# Minibinder variants against a Corynebacterium RelE/ParE family toxin

The target was a type II toxin-antitoxin system RelE/ParE family toxin from Corynebacterium, or possibly one domain of it.

Target sequence: MAWEISFSPRAVKSFKKLDTGEQRRVSKFLREVGALEDPRLRGKALTANKSGLWRWRVGDYRIIADIVDARVVVVVVDVGHRSKVYD

Starting binder: MSLFIIKEKFNDGELMLAIAREGNDAYVAIFNDEEVSKEIEEMPKTFENELKEYLKNGGSEEGIIKLGKEFLEKYKKALEEEKSQ

Backbone model:
């Protein structure tokens, strides 16, 4: 089973601020996450703010997403450096 | 802010173009995990600037999608040409 990867408009804005090498690494990581039966396997839940969001690590960068089981989609809501995103 | 997602089949997978619109501003990202030449790397930035001009001159959402599809076709052809060498 493959998960669809989608983005919020703010996540697109954040993604484009990454340099091209990091964009490629994030893109590769998201493709790998979408191929998992359970995208949570490589991530951690963000329980502190009761958001229901999940976080993954790619080098010094963090990917924040909402996992929508009913639609089998991972909606990326933010991407950024760990010092600026949930450090 | 508005979001437009355009996907194009390429080899055994797909290329995805995301366009986020904020008024007359636009943010363009292409999701490709392959290393590309510097010339191809610059194509989304050039397109982003063209799209911003389009929006300033009274652009439409239908026009955004059309321009995005045209761009993605050019991007795909550039990738194919580079691989054939």
């Amino acid at each position: 089973m493959a998960w669809e990867i989608s983005f919020s408009p703010r996540a697109v804005k954040s993604f484009k601020k990454l340099d091209t090498g990091e964009q490629r690494r994030v893109s590769k990581f998201l493709r790998e996450v979408g191929a998992l039966e359970d995208p949570r396997l490589r991530g951690k839940a963000l329980t502190a703010n009761k958001s229901g969001l999940w976080r993954w690590r790619v080098g010094d960068y963090r990917i924040i997403a909402d996992i929508v089981d009913a639609r089998v989609v991972v909606v990326v809501v933010d991407v950024g450096h760990r010092s600026k995103v949930y450090d | 802010m508005s979001l437009f997602i355009i996907k194009e089949k390429f080899n055994d997978g797909e290329l995805m173009l995301a366009i986020a619109r904020e008024g007359n501003d636009a943010y363009v990202a292409i999701f490709n995990d392959e290393e590309v030449s510097k010339e191809i790397e610059e194509m989304p930035k050039t397109f982003e600037n063209e799209l911003k001009e389009y929006l300033k001159n009274g652009g439409s959402e239908e026009g955004i999608i059309k321009l995005g599809k045209e761009f993605l076709e050019k991007y795909k052809k550039a990738l194919e040409e580079e691989k054939s060498q």

Nothing was measured at the bench; all structures and effects on binding were computed.

## Binder helix 1 and the first two strands

Variant 1 carried E48Y, which was predicted to make the binder inferior to the starting design, the first reference. The mutation replaced an acid on helix 1 with an aromatic ring. Neither version could be placed reliably on the target, so no contact explained the loss.

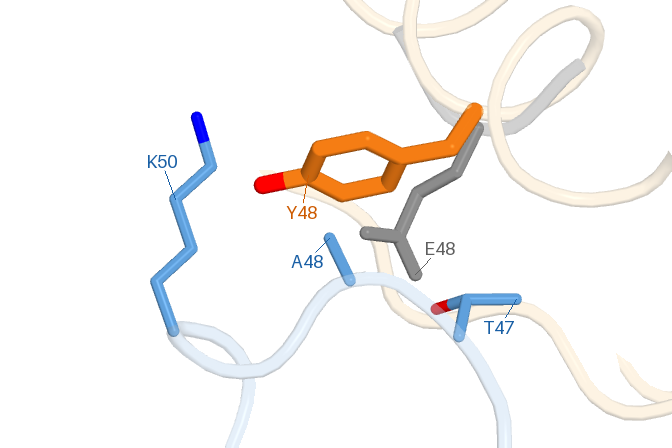
E48Y near target Thr47, Ala48 and Lys50, with the old binder laid onto the new pose (old side chain gray, new one orange, target residues blue). Only one of the repeated predictions is pictured each time, with dashes for its possible hydrogen bonds; the discussion ignores those that don't recur across predictions.

For variant 2, L3F, predicted affinity was lower than that of the reference. This put a larger, stiffer hydrophobic side chain on strand 1. The binding mode remained undefined, and the starting design was kept.

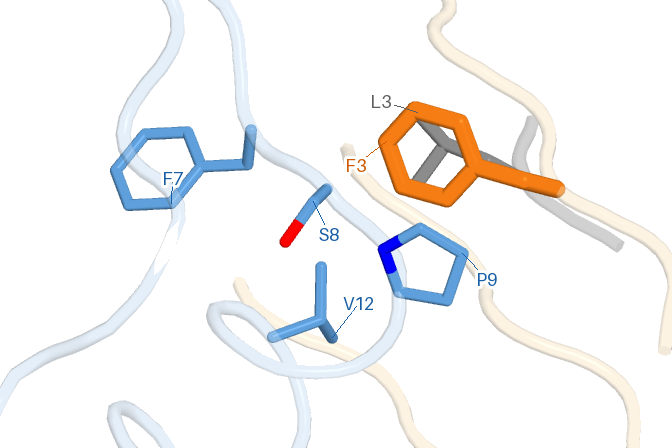
L3F with target Phe7, Ser8, Pro9 and Val12.

Logged G13K as variant 3. Predicted affinity: improved. The binder now took a defined position, with its new strand 2 lysine lying against target Arg31. Both residues are positive, so any benefit may have come from lysine's long aliphatic stem, or from steadying the strand by replacing a flexible glycine. This variant became the reference.

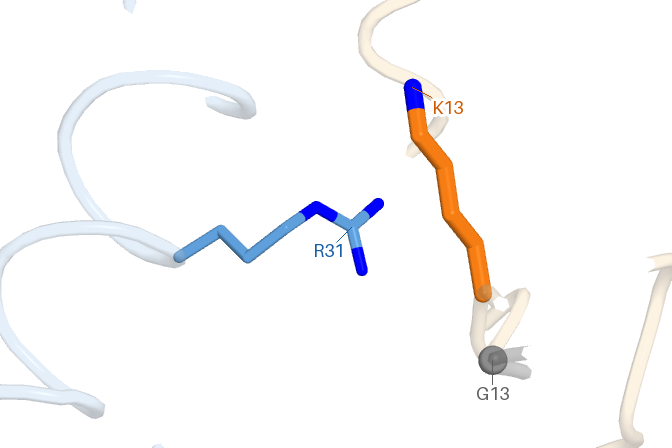
G13K with target Arg31.

## Binder strand 3 and the following loop

In variant 4, K13Y/F31N/N32P left the binder far inferior to the reference in modelled binding. Binder Lys13 had rested on target Arg31, binder Phe31 on target Phe7 and Phe15, and binder Asn32 had grazed target Arg24 and Ser27. No reliable placement survived. Exchanging an aromatic ring for a polar amide at a hydrophobic patch was a plausible cause, but the mutations were not separated.

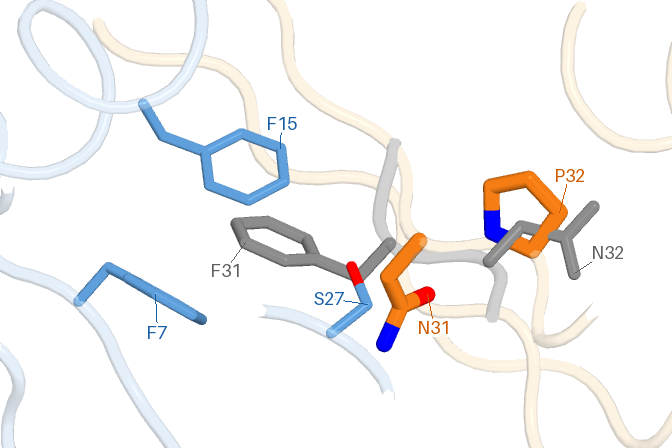
F31N/N32P laid onto the earlier pose, with target Phe7, Phe15 and Ser27.

The computed affinity of variant 5, I30M, was about the same as the reference's. On strand 3, isoleucine and methionine alike only brushed target Phe15, suggesting that this side chain added little to the interface. Binder Ile30 was retained.

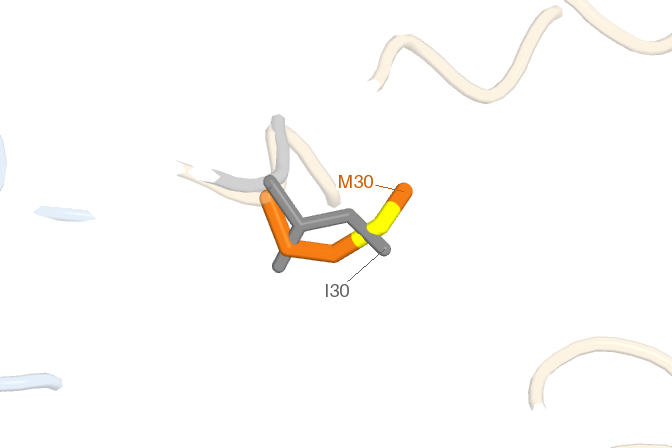
I30M, with no target residue close enough to be drawn.

Logged I30G/F31V/E34D as variant 6. Predicted affinity: much worsened. Binder Ile30 and Glu34 had made only glancing contact with target Phe15 and Arg24, respectively, whereas binder Phe31 had sat against both target phenylalanines. With all three side chains shortened, the docking became uncertain. Valine may have underfilled the aromatic patch, and glycine may have loosened the strand.

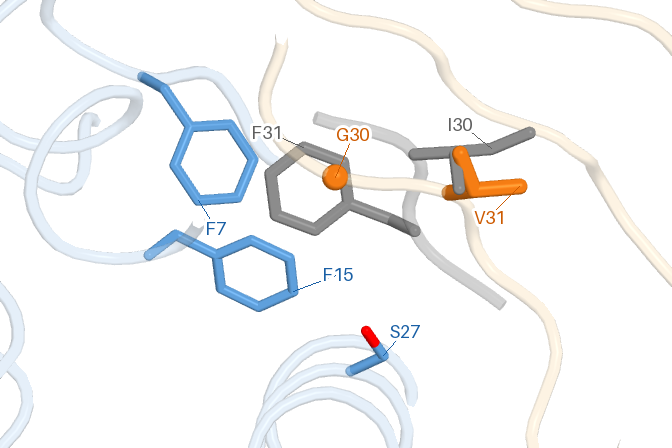
I30G/F31V laid onto the earlier pose, with target Phe7, Phe15 and Ser27.

Variant 7, S2K/Y27A/A29L, was expected to be a far poorer binder than the reference. Binder Ser2, on strand 1, had skimmed target Pro9. On strand 3, binder Tyr27 had lain against target Lys13 and Lys16, and binder Ala29 against target Phe15. The variant had no dependable binding mode, perhaps because the lysine stems lost their aromatic cover or because leucine crowded a space suited to alanine.

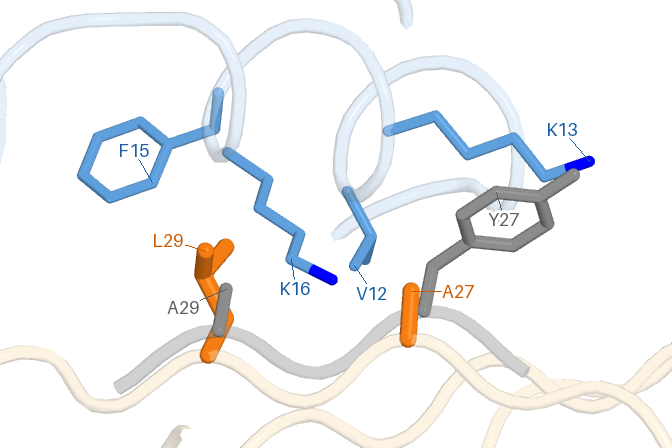
Y27A/A29L with target Val12, Lys13, Phe15 and Lys16.

Variant 8, E35W, roughly matched the reference in predicted affinity. Both side chains leaned on target Arg24 from the loop. Glutamate complements arginine's charge and tryptophan can stack on it, so one interaction may have substituted for the other. The mutation was not kept.

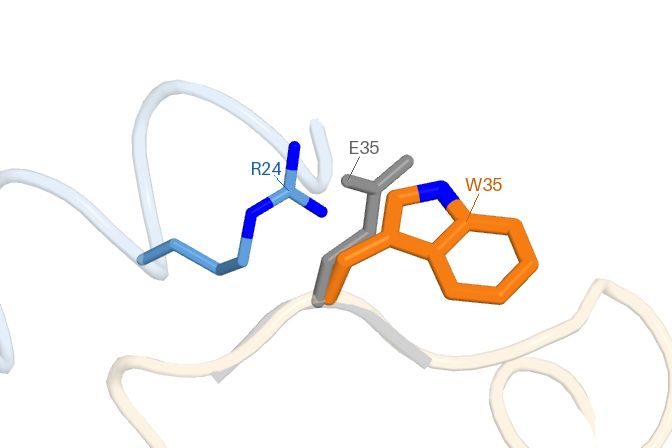
E35W with target Arg24.

## Binder strands 1 and 2

Logged E14Y as variant 9. Modelled affinity: worsened. Binder Glu14, on strand 2, had just reached target Arg31, and with tyrosine the complex was no longer well defined. A negative charge near that arginine may have helped even without close contact.

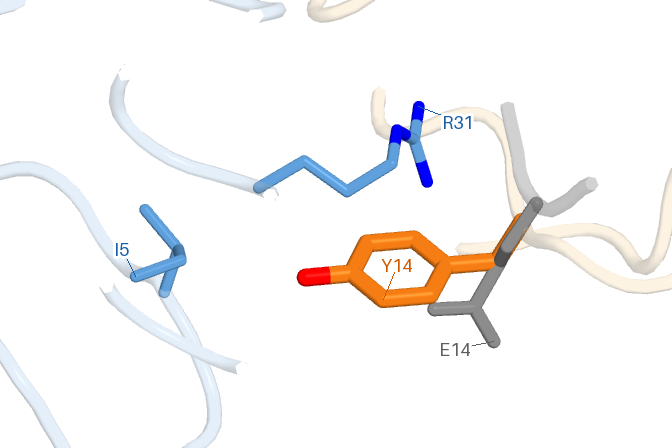
E14Y with target Ile5 and Arg31.

Variant 10 repeated L3F, now on the G13K background, and predicted binding was far inferior to the reference's. Binder Leu3 had lightly touched target Ser6, Phe7, Pro9 and Val12. Phenylalanine left the binder without a settled position, suggesting that its rigid ring did not fit beside this stretch of the target.

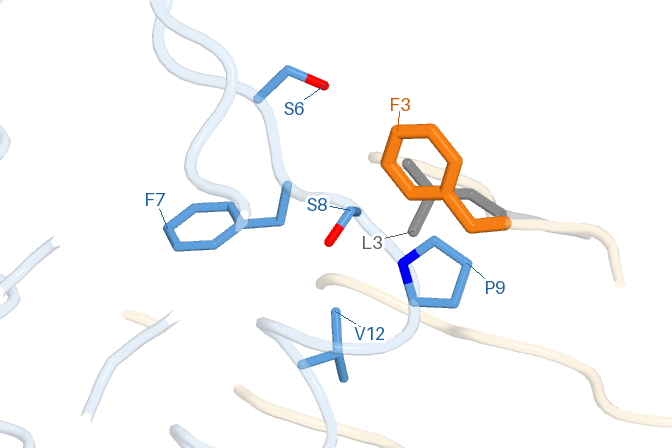
L3F with target Ser6, Phe7, Ser8, Pro9 and Val12.

For variant 11, E22W/Y27V/K45F, computed affinity was far below the reference's. Binder Glu22, on strand 2, had formed a salt bridge with target Lys13, and binder Tyr27 had covered that lysine and target Lys16. Binder Lys45, on helix 1, had no lasting partner. The placement became unreliable, possibly because both partners of target Lys13 changed together.

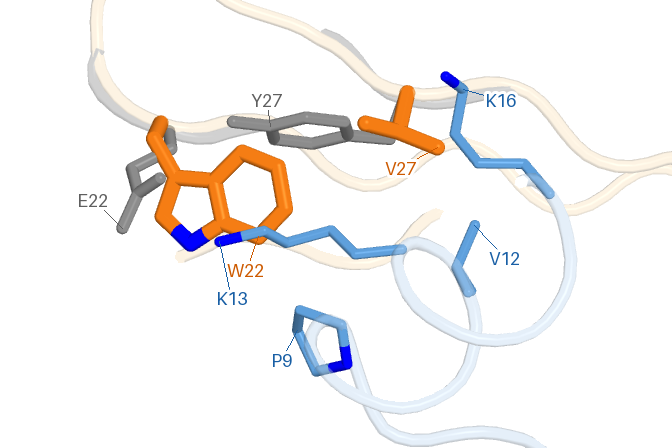
E22W/Y27V laid onto the earlier pose, with target Pro9, Val12, Lys13 and Lys16.

Logged L3T as variant 12. Predicted affinity: greatly improved. Where leucine had made only faint contacts, binder Thr3 nestled against target Phe7 and hydrogen-bonded to its backbone. Binder Met16 also gained contact with target Ile5. Threonine is compact, favors strands and carries a hydroxyl, which probably let the binder sit closer to the target's strand. This variant became the reference.

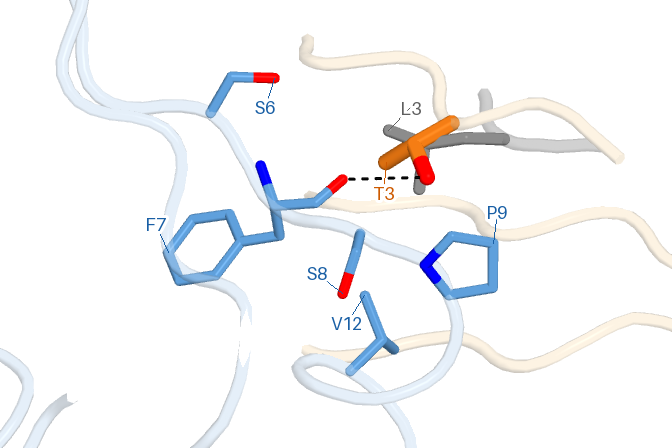
L3T with target Ser6, Phe7, Ser8, Pro9 and Val12.

## The binder's loops and sheet face

In variant 13, R21I/N32F/E73K was predicted to make the binder superior to the reference. In the loop, binder Asn32 had only grazed target Arg24 and Ser27, whereas Phe32 made a backbone hydrogen bond to that serine. The ring cannot supply such a bond, so the loop may have shifted. Positions 21 (strand 2) and 73 (helix 2) had no persistent target contact before or after. No mutation was tested alone, and all three entered the reference.

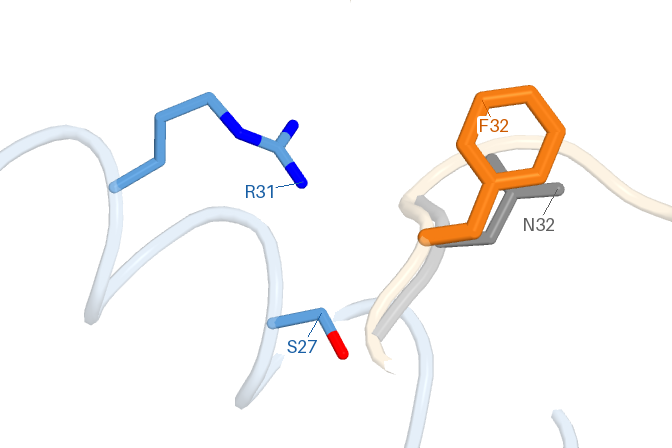
N32F with target Ser27 and Arg31.

The modelled affinity of variant 14, K7L/A20L/E34D, was far lower than the reference's. Binder Lys7, on strand 1, had paired with target Glu4 in a salt bridge. Binder Ala20, on strand 2, had fitted against target Pro9 and Val12, while binder Glu34 had brushed target Arg24. No trustworthy complex remained, plausibly through loss of the charge pair, crowding at position 20, or both.

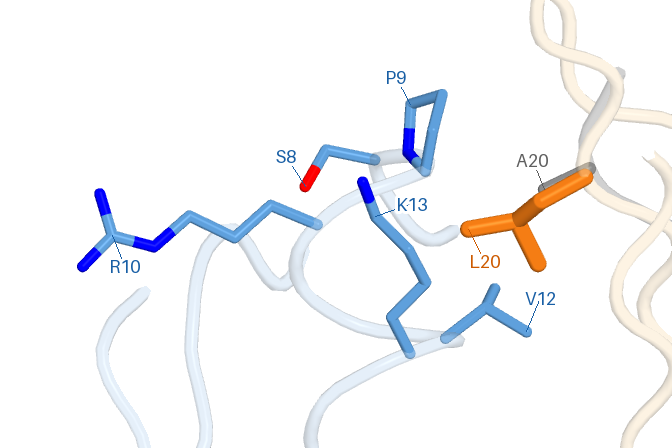
A20L laid onto the earlier pose, with target Ser8, Pro9, Arg10, Val12 and Lys13.

Logged M1S/K9P/K69E as variant 15. Computed affinity: improved. The binder's first residue skimmed target Pro9 as either methionine or serine, and positions 9 (strand 1) and 69 (helix 2) held no stable target contact in either form. The contacts did not explain the gain. All three mutations were carried forward.

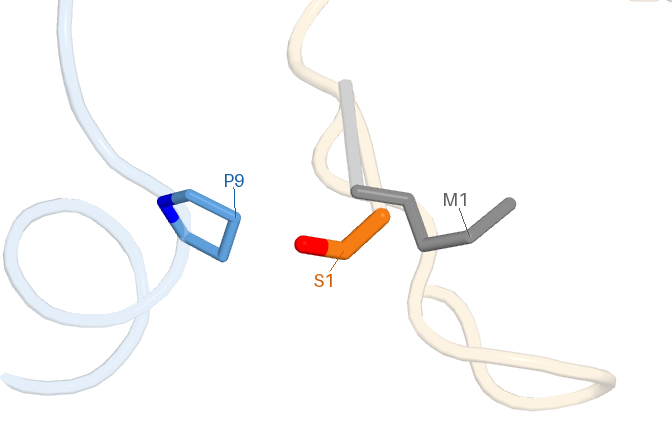
M1S with target Pro9.

In variant 16, E22W/V28E/F31A made predicted binding far inferior to the reference's. Binder Glu22 had rested on target Pro9 and paired with target Lys13. On strand 3, binder Val28 had made a backbone hydrogen bond to target Lys16, and binder Phe31 had sat among target Phe7, Phe15 and Leu30. The binding mode became uncertain. Losing the salt bridge and the aromatic packing could both have contributed, as could the new charge at position 28.

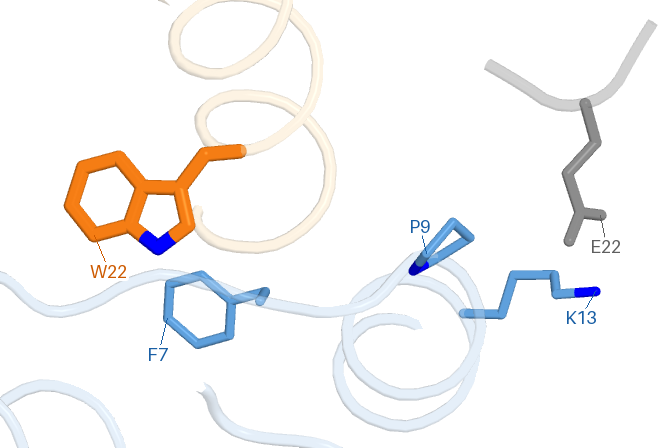
E22W laid onto the earlier pose, with target Phe7, Pro9 and Lys13.

## Along the target's strand

Variant 17, K7H, had about the same predicted affinity as the reference. The salt bridge from binder Lys7 to target Glu4 became a hydrogen bond from histidine, suggesting that a polar partner sufficed without a full charge. Lysine was retained.

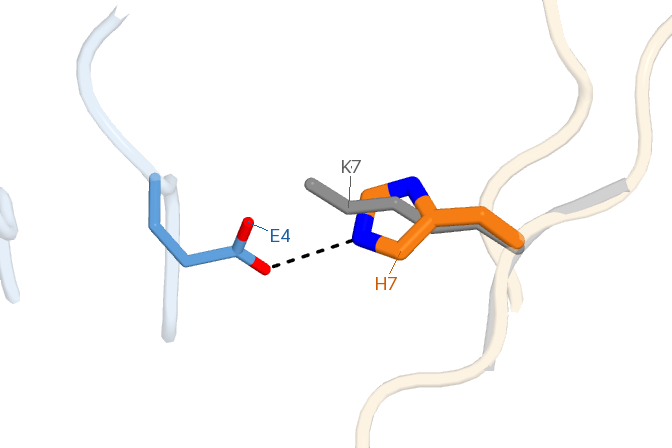
K7H with target Glu4.

Logged T3K as variant 18. Expected affinity: much worsened. Binder Lys3 lay against target Phe7 and Pro9 but lacked threonine's hydrogen bond to the Phe7 backbone. Together with the leucine and phenylalanine results, this suggested that a short hydrogen-bonding side chain mattered more here than bulk. Threonine stayed.

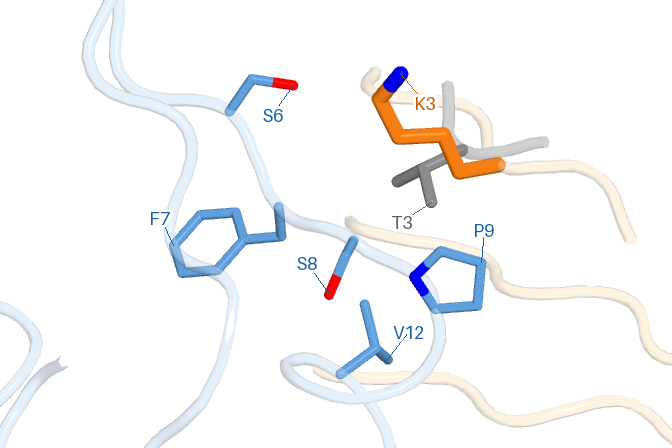
T3K with target Ser6, Phe7, Ser8, Pro9 and Val12.

## The whole interface

The best design was variant 15, which carried M1S/L3T/K9P/G13K/R21I/N32F/K69E/E73K. Its complex was modelled with confidence, and it was predicted to bind far better than the start.

Final binder: SSTFIIKEPFNDKELMLAIAIEGNDAYVAIFFDEEVSKEIEEMPKTFENELKEYLKNGGSEEGIIKLGEEFLKKYKKALEEEKSQ

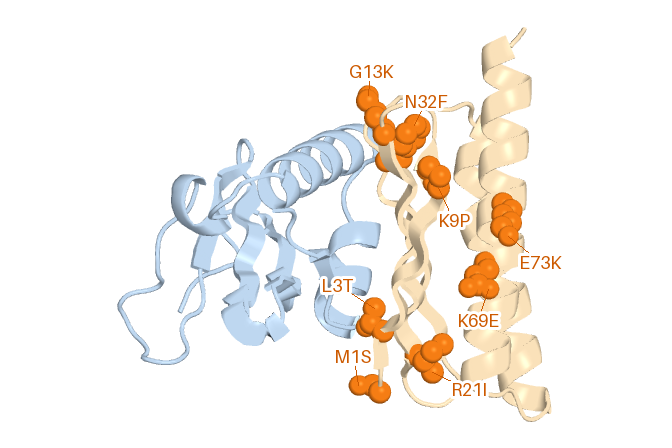
The final complex, with the target pale blue, the binder pale orange and side chains that differ from the start as orange spheres.

Along the target's strand, the predictions favored threonine at binder position 3, bonded to the backbone of target Phe7, over leucine, phenylalanine or lysine. Binder position 7 accepted lysine or histidine opposite target Glu4, while binder Ile5 and Met16 supplied hydrophobic packing. Near target Arg31, lysine was preferred to glycine at binder position 13, and glutamate to tyrosine at 14. Glutamate was also preferred to tyrosine at binder position 48, where it formed a salt bridge with target Lys16 in the final model.

Other preferences rested on combined mutations and were less certain. The predictions favored aromatic rings at binder position 31, against target Phe7, Phe15 and Leu30, and at position 27, over target Lys13 and Lys16. They also favored small side chains at binder positions 20 and 29, and an acid at 22 facing target Lys13. The changes to avoid, by these predictions, were shrinking those rings, enlarging those alanines and replacing salt-bridge partners with hydrophobic residues.